User: I have a nanobody designed against the UPF0223 protein lwe1035 from Listeria welshimeri serovar 6b.

Target sequence: MEYSYPLNPDWTTEEMTIVVQFLEAIERAYEKGIDTVELKDKYKEFKQVVPAKGEEKRIGIDFEKASGYSAYKVMQLVKNATTSKIKMQP

Starting binder: EVQLVESGGRLVRTGGSLRLSCAASGFTFSESVMGWFRQAPGKEREVVAAIGTDDSNTWHADSVKGRFTISRDNAKNTVYLQMNSLKPEDTAVYYCAALVLIEDTYLYNLYWGQGTQVTVSS

A model of the two together, with the target as the first chain:
């Protein structure tokens, strides 16, 4: 299943890689679940590339439009998580 | 039609070297970001290395830094992964990947090859 990724063409290859890894983590949260610690770690690296909340929101909205997966909802669940695994409902 | 065809995977001994190749077609190769992923049995797929349109713009996972080198040859539409000092934990199917910009957007499609098996024996 192909997804379009909202990436900034001004990012370095490292920055693009970090953002793709985070967006793949969001996909895993919906598709089969992902370890909570792994998701938090991916988000931490993502925030180093995208520290501004406005840009983070834009990327999340654009990714949801392309994939159907909401990074916002996933991260809200992580914030409140008491379990070792995050699995989103469709 | 985008195609990515990996080659070069085989059985090698610990400490050995191997070079993987990925032949690309169906998109403007020189304007794409290329990468290598791997998936070991029972594990999640992980990114190993990536290279931008500028050959000096590379990234390597910490687990392979100093041992693996990604490179590209735009004249041959080919991306390479030079793997040195191979370890048994490098055993995996290695996949070529391409991030291809959708014209007039900030959206990239990610395409995958079929994979090539690398096995590193003790």
């Amino acid at each position: 299943m192909e997804y379009s990724y909202p990436l900034n063409p001004d990012w370095t290859t490292e920055e693009m890689t970090i953002v793709v890894q985070f967006l793949e983590a969001i996909e895993r949260a919906y598709e089969k679940g992902i370890d909570t610690v792994e998701l938090k770690d991916k988000y931490k690296e993502f925030k180093q590339v995208v520290p501004a909340k406005g840009e983070e929101k834009r990327i999340g909205i654009d990714f949801e439009k392309a994939s159907g997966y909401s990074a916002y909802k996933v991260m809200q669940l992580v914030k409140n998580a008491t379990t070792s695994k995050i699995k989103m409902q469709p | 039609e985008v195609q990515l065809v990996e080659s070069g995977g085989r059985l090698v001994r610990t400490g050995g070297s191997l070079r993987l190749s990925c032949a690309a077609s169906g998109f403007t190769f020189s304007e794409s970001v290329m990468g290598w992923f791997r998936q070991a049995p029972g594990k999640e797929r992980e990114v190993v290395a990536a290279i931008g349109t500028d050959d000096s713009n590379t990234w390597h996972a910490d687990s392979v830094k100093g041992r693996f080198t990604i490179s590209r040859d735009n004249a041959k539409n080919t991306v390479y992964l030079q793997m040195n000092s191979l370890k048994p934990e490098d055993t995996a199917v290695y996949y070529c990947a391409a991030l291809v910009l959708i014209e007039d957007t900030y959206l990239y499609n990610l395409y995958w090859g079929q994979g090539t098996q690398v096995t590193v024996s003790s």

How does it sit on the target?

Model: Every structure and binding effect here is computed, not measured. Numbering runs sequentially along each chain, not by an antibody scheme.

The binder's CDR3 loop lies along the target's N-terminal loop, with binder Tyr106 and Tyr108 forming backbone hydrogen bonds to target Leu7 and Tyr5, respectively. In CDR2, Gly52 and Asn57 hydrogen-bond to Thr13 in a target helix, and Trp59 rests against target Glu14 and Thr17. From the framework, Val47 meets target Thr17 and Gln21, while Glu44 forms salt bridges with target Arg28 and Lys32.

User: Binder Asn57 lies against target Thr13 and hydrogen-bonds to it. Could Asn57Asp cost the binder some of its grip?

Model: No, the predicted grip tightens. Asp57 keeps the same contacts, so they don't explain the gain, though a negative charge may suit the start of the target helix. This variant becomes the working design, the basis for further comparison.

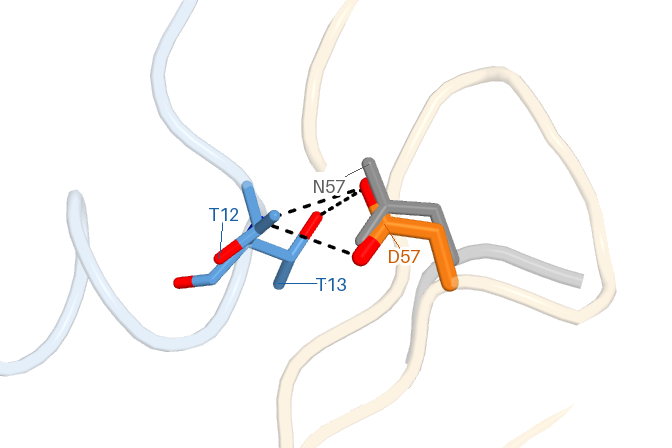
Asn57Asp beside target Thr12 and Thr13, with the old side chain gray, the new one orange and target residues blue. The close-ups each come from a single predicted structure, whose polar contacts are dashed; some don't hold up in repeat predictions, and the text doesn't count them.

User: Binder Gly52 and Asp57 both hydrogen-bond to target Thr13. If a variant with Gly52Glu and Asp57Gly were made, would it lose grip?

Model: Yes, its predicted grip would loosen greatly, and no reliable bound arrangement emerges. Glutamate may crowd the helix while glycine removes a hydrogen-bonding side chain, but this round can't separate the two.

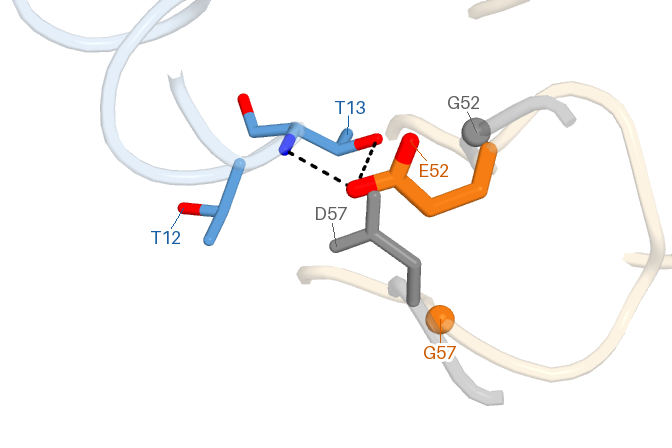
Gly52Glu and Asp57Gly with target Thr12 and Thr13.

User: Binder Leu107 rests on target Pro6. Tighter or looser binding after Leu107Ile?

Model: Neither, really, in the prediction. Ile107 touches target Tyr5 as well as Pro6, and binder Leu110 gains a backbone hydrogen bond with target Tyr3, but binder Val47 loses its helix contacts. These shifts may offset each other. Leucine stays.

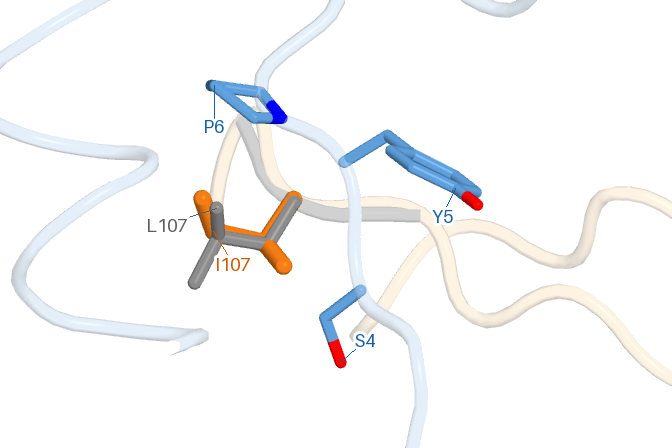
Leu107Ile with target Ser4, Tyr5 and Pro6.

User: Val33, in the binder's CDR1, only grazes target Thr13 and Met16. Can I order Val33Gln without worrying about losing binding?

Model: Yes, binding is expected to hold steady. The longer glutamine settles against both residues, but the cost of partly burying its polar amide may cancel the benefit. It isn't carried forward.

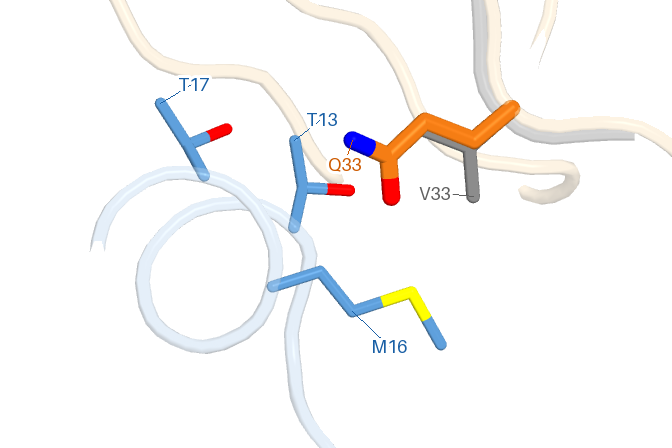
Val33Gln with target Thr13, Met16 and Thr17.

User: Binder Gly52 bonds to target Thr13 through its backbone. Could Gly52Tyr cost the binder some grip?

Model: Yes, the modelled grip loosens sharply. The backbone hydrogen bond survives, so its loss isn't the cause. There is probably too little room for a large side chain here, which would also fit the round that included Gly52Glu.

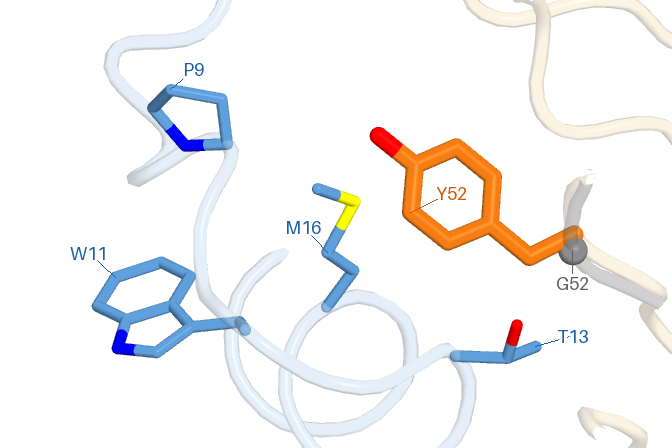
Gly52Tyr with target Pro9, Trp11, Thr13 and Met16.

User: Binder Leu107 touches target Pro6, while binder Tyr108 pairs with the backbone of target Tyr5 and leans on Leu7. Would a variant with Leu107Ile and Tyr108Phe lose grip?

Model: No, its computed grip stays about the same. Phe108 keeps those contacts and adds target Pro9, and Ile107 again reaches target Tyr5. This suggests the hydroxyl of Tyr108 is dispensable. Neither substitution is kept.

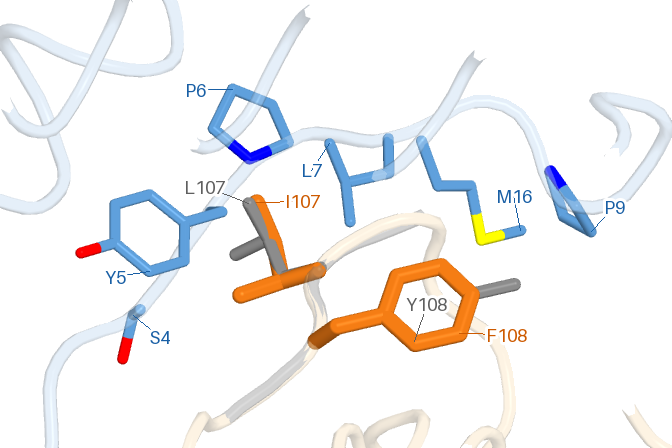
Tyr108Phe and Leu107Ile with target Tyr5, Pro6, Leu7 and Pro9.

User: Tyr111, at the end of the binder's CDR3, lies against target Glu2. Tighter or looser after Tyr111Gly?

Model: Much looser, by prediction, with no trustworthy placement of the binder. Beyond removing that contact, exchanging a ring for flexible glycine may unsettle the shape of CDR3.

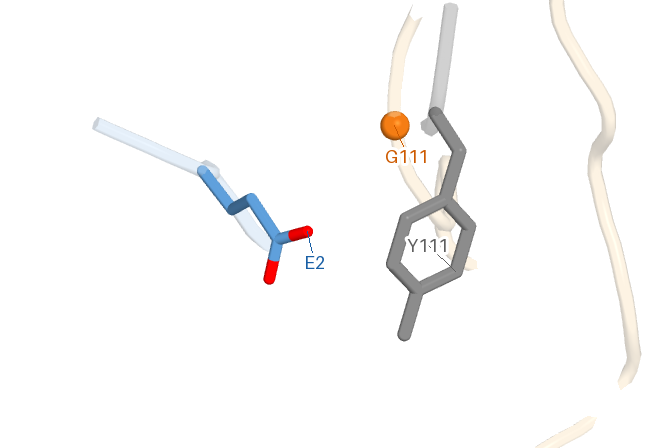
Tyr111Gly near target Glu2, with the variant laid onto the earlier design's pose.

User: In the binder's CDR3, Glu103 has no lasting target contact, and Leu107 sits on target Pro6. Can I order Glu103Pro with Leu107Ser without risking binding?

Model: Yes, binding is predicted to improve. Pro103 makes no lasting contact either, and Ser107 only brushes target Ser4, Tyr5 and Leu7. Nearby, however, binder Tyr106 gains target Asn8, and binder Tyr108 gains target Pro9 and Met16, although binder Asn109 loses its hydrogen bond to target Ser4. The loop may seat its rings better, through either substitution or both. Both join the working design.

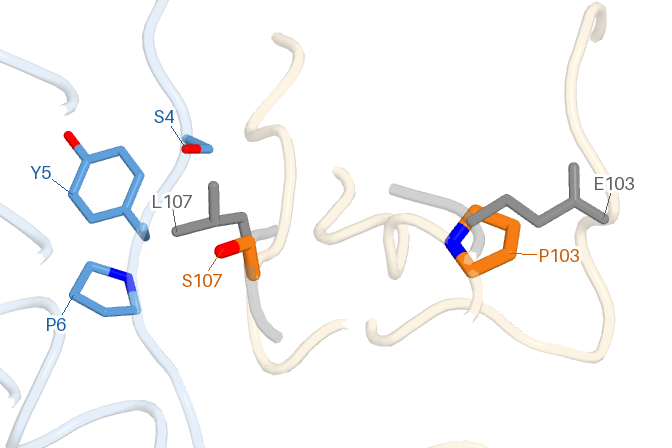
Leu107Ser and Glu103Pro with target Ser4, Tyr5 and Pro6.

User: Binder Ser107 now skims the target loop, and binder Tyr111 has no consistent contact. Could Ser107Tyr with Tyr111Asp cost some grip?

Model: Yes, the predicted grip loosens. Tyr107 covers target Ser4, Tyr5 and Pro6 and hydrogen-bonds to the backbone of target Asp62. But Asp111 puts a negative charge near target Glu2, and binder Tyr106 and Tyr108 lose some packing. Either substitution could be responsible.

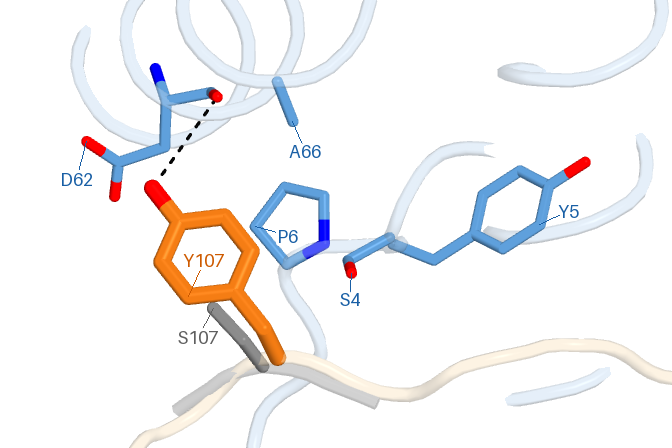
Ser107Tyr with target Ser4, Tyr5, Pro6, Asp62 and Ala66.

User: Ala50, in the binder's CDR2, lightly touches target Thr13 and Thr17, while binder Tyr111 has no regular partner. Would a variant with Ala50Lys and Tyr111His lose grip?

Model: Yes, its modelled grip would loosen greatly, and the binder sits differently. Lys50 hydrogen-bonds to the backbone of target Pro9 and Trp11 and meets Met16, while His111 just grazes target Ser4. The long lysine may not fit the original arrangement, though its effect isn't isolated.

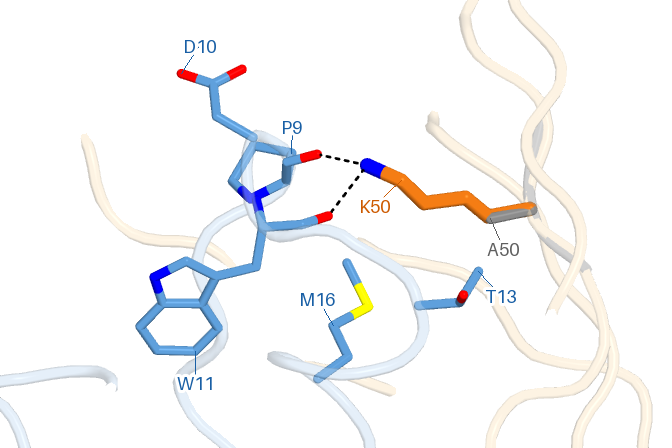
Ala50Lys with target Pro9, Trp11, Thr13 and Met16, the old binder laid onto the new pose.

User: Binder Trp59 covers target Glu14 and Thr17. Binder Tyr106 bonds to the backbone of target Leu7 and touches Asn8 and Pro9. Tighter or looser after Trp59Lys with Tyr106Asp?

Model: Looser, the prediction says. Lys59 forms a salt bridge with target Glu14 but gives up Thr17. Asp106 keeps the backbone bond and target Pro9 but loses Asn8. An added charge pair apparently doesn't make up for two aromatic surfaces.

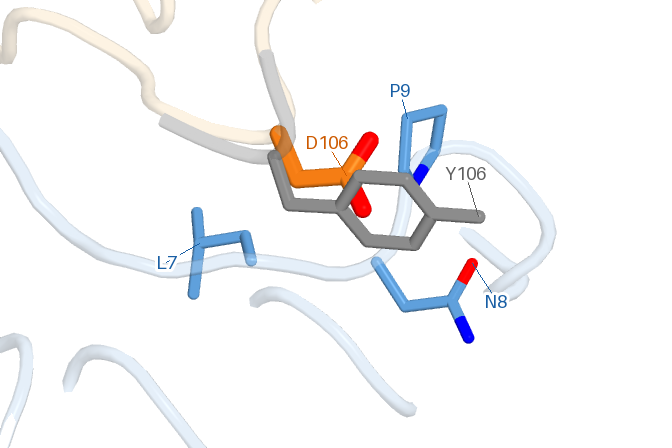
Tyr106Asp with target Leu7, Asn8 and Pro9.

User: Asp55, in the binder's CDR2, makes no stable contact with the target. Is Asp55Pro safe to order?

Model: Yes, predicted binding holds steady. Pro55 doesn't engage the target either, and the loop seems to tolerate its stiffness. The working design keeps aspartate.

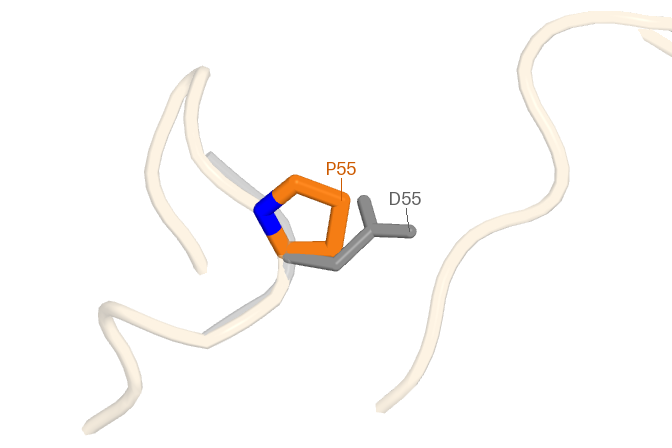
Asp55Pro, with no target residue close enough to be drawn.

User: Binder Asn109 now only brushes target Ser4. Could Asn109Tyr cost some grip?

Model: No, the computed grip stays as before. The ring lies against target Tyr3 and Ser4, but that contact is perhaps too exposed to add much. It isn't adopted.

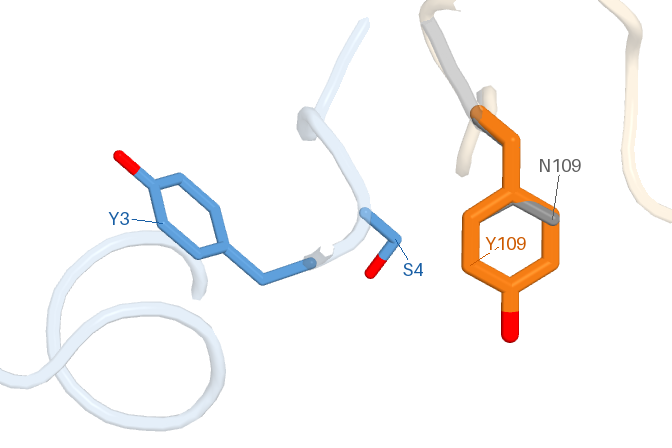
Asn109Tyr with target Tyr3 and Ser4.

User: Binder Tyr111 still has no firm partner on the target. If Tyr111Asp were made alone, would the binder lose grip?

Model: Yes, its predicted grip would loosen. Asp111 has no firm partner either, and binder Tyr106 loses target Asn8. Direct contacts explain little here. As with glycine, removing the ring may deprive CDR3 of support, and this substitution could account for the drop seen when it came with Ser107Tyr.

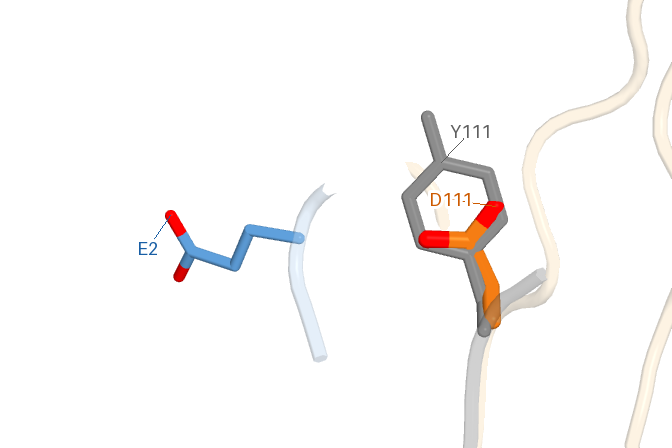
Tyr111Asp with target Glu2.

User: Take binder Tyr106 again, on target Leu7, Asn8 and Pro9, along with the unengaged binder Tyr111. Tighter or looser after Tyr106Phe with Tyr111Arg?

Model: Looser, as modelled, even though Arg111 forms a salt bridge with target Glu2. Phe106 keeps its backbone bond but loses target Asn8, and binder Tyr108 slips off target Pro9 and Met16. The blame can't be divided, but the result fits a need for tyrosine at 111 more than for a particular charge.

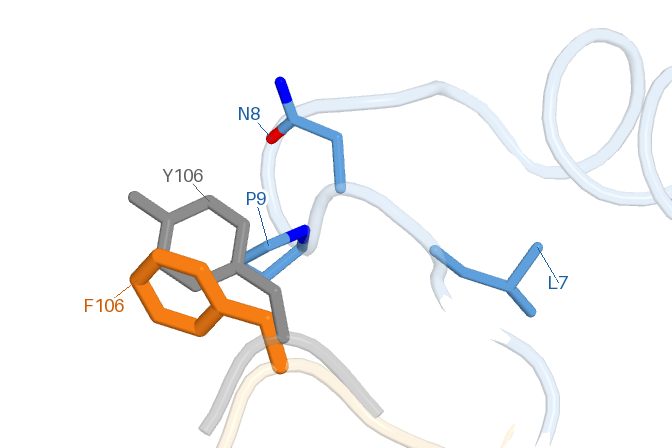
Tyr106Phe with target Leu7, Asn8 and Pro9.

User: Leu101, in the binder's CDR3, hardly reaches target Pro9. Can I order Leu101Arg without worrying?

Model: Yes, binding is expected to stay level. Arg101 rests against that proline but gains no salt bridge, which may be why it adds nothing. Leucine remains.

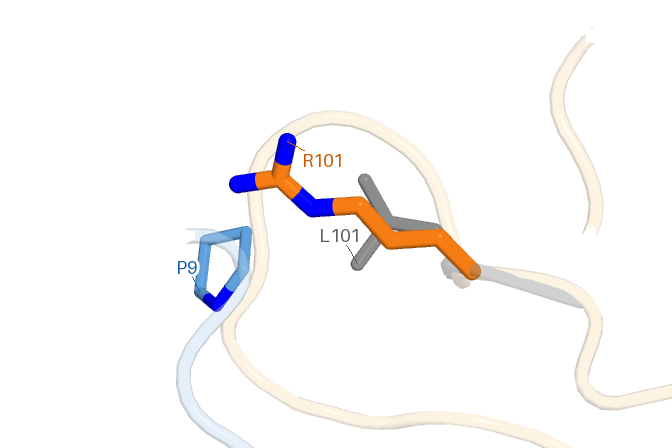
Leu101Arg with target Pro9.

User: Leu110, also in CDR3, leans on target Tyr5. Could Leu110Arg cost the binder some grip?

Model: No, the predicted grip tightens. Arg110 still lies against target Tyr5, now hydrogen-bonds to it, and forms a salt bridge with Glu24 in the target helix. Binder Asp57 also picks up target Thr12. Arginine's long stem probably replaces leucine's packing while its charged tip finds polar partners. It enters the working design.

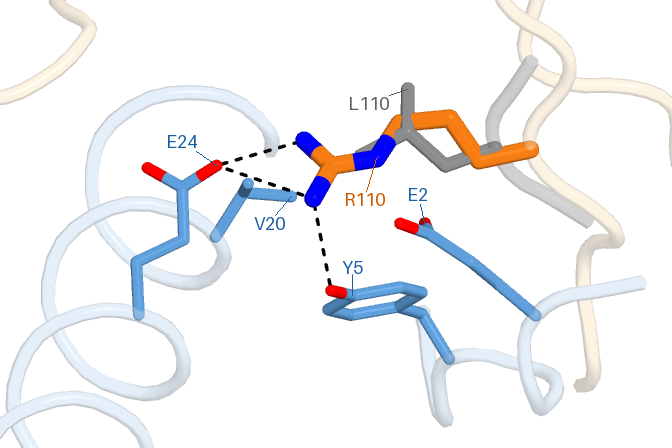
Leu110Arg with target Glu2, Tyr5, Val20 and Glu24.

User: Binder Asn109 remains in slight contact with target Ser4. If the Asn109Ser variant were made, would it lose grip?

Model: No, its modelled grip stays the same. Serine has no persistent target contact, and since tyrosine is also neutral here, this side chain seems to matter little. Asparagine stays.

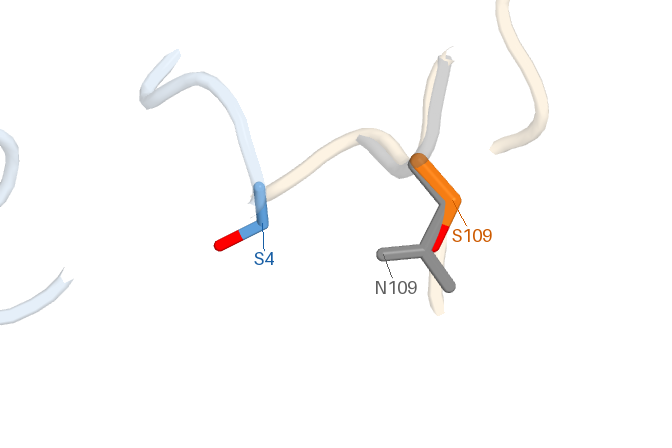
Asn109Ser with target Ser4.

User: Binder Tyr106 holds target Leu7, Asn8 and Pro9, and binder Arg110 engages target Tyr5 and Glu24. Tighter or looser after Tyr106Asn with Arg110Leu?

Model: Looser, in the prediction. Leu110 still touches target Tyr5 but gives up the hydrogen bond and salt bridge. Asn106 keeps its backbone bond and target Pro9 but loses Asn8. Undoing the helpful arginine could be enough to explain the drop, so the share due to Tyr106Asn is uncertain. Neither is kept.

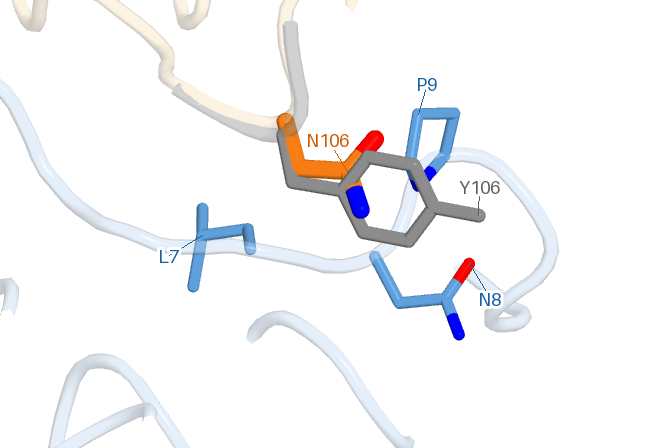
Tyr106Asn with target Leu7, Asn8 and Pro9.

User: Which design comes out best overall?

Model: The working design carrying Asn57Asp, Glu103Pro, Leu107Ser and Leu110Arg. Its predicted binding is far better than the starting design's, and its interface is modelled with confidence.

Its sequence: EVQLVESGGRLVRTGGSLRLSCAASGFTFSESVMGWFRQAPGKEREVVAAIGTDDSDTWHADSVKGRFTISRDNAKNTVYLQMNSLKPEDTAVYYCAALVLIPDTYSYNRYWGQGTQVTVSS

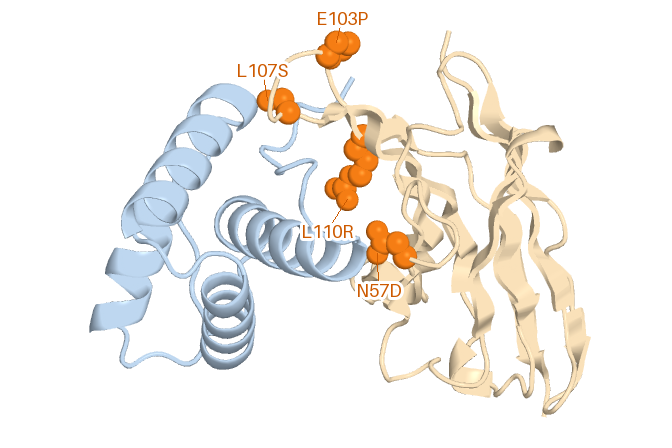
The whole final complex, with the target pale blue, the binder pale orange and the side chains that differ from the start as orange spheres.

User: What does this target want from a binder?

Model: The predictions favor a CDR3 that pairs its backbone with target Tyr5 and Leu7 and lays rings over that loop. On the binder, that means tyrosine at 106, though its replacements all come paired with other substitutions, and tyrosine or phenylalanine at 108, with Leu99 also against target Leu7. Arginine is favored at 110, where it links target Tyr5 and Glu24. Pro103 and Ser107 are favored as a pair.

Along the target helix, they favor binder Gly52 and Asp57 beside target Thr13. The best design also keeps binder Trp59 over target Glu14 and Thr17. Framework Val47 supplies packing and Glu44 pairs with target Arg28 and Lys32, although no round tests those two binder positions.

The predictions argue against bulk at binder position 52, possibly also at 50, and against replacing Tyr111, even when it shows little direct contact. Extra packing from binder positions 33, 101 or 109 brings no predicted gain, and the variants that trade aromatic residues at 59 or 111 for salt bridges, each alongside a change at 106, fare worse.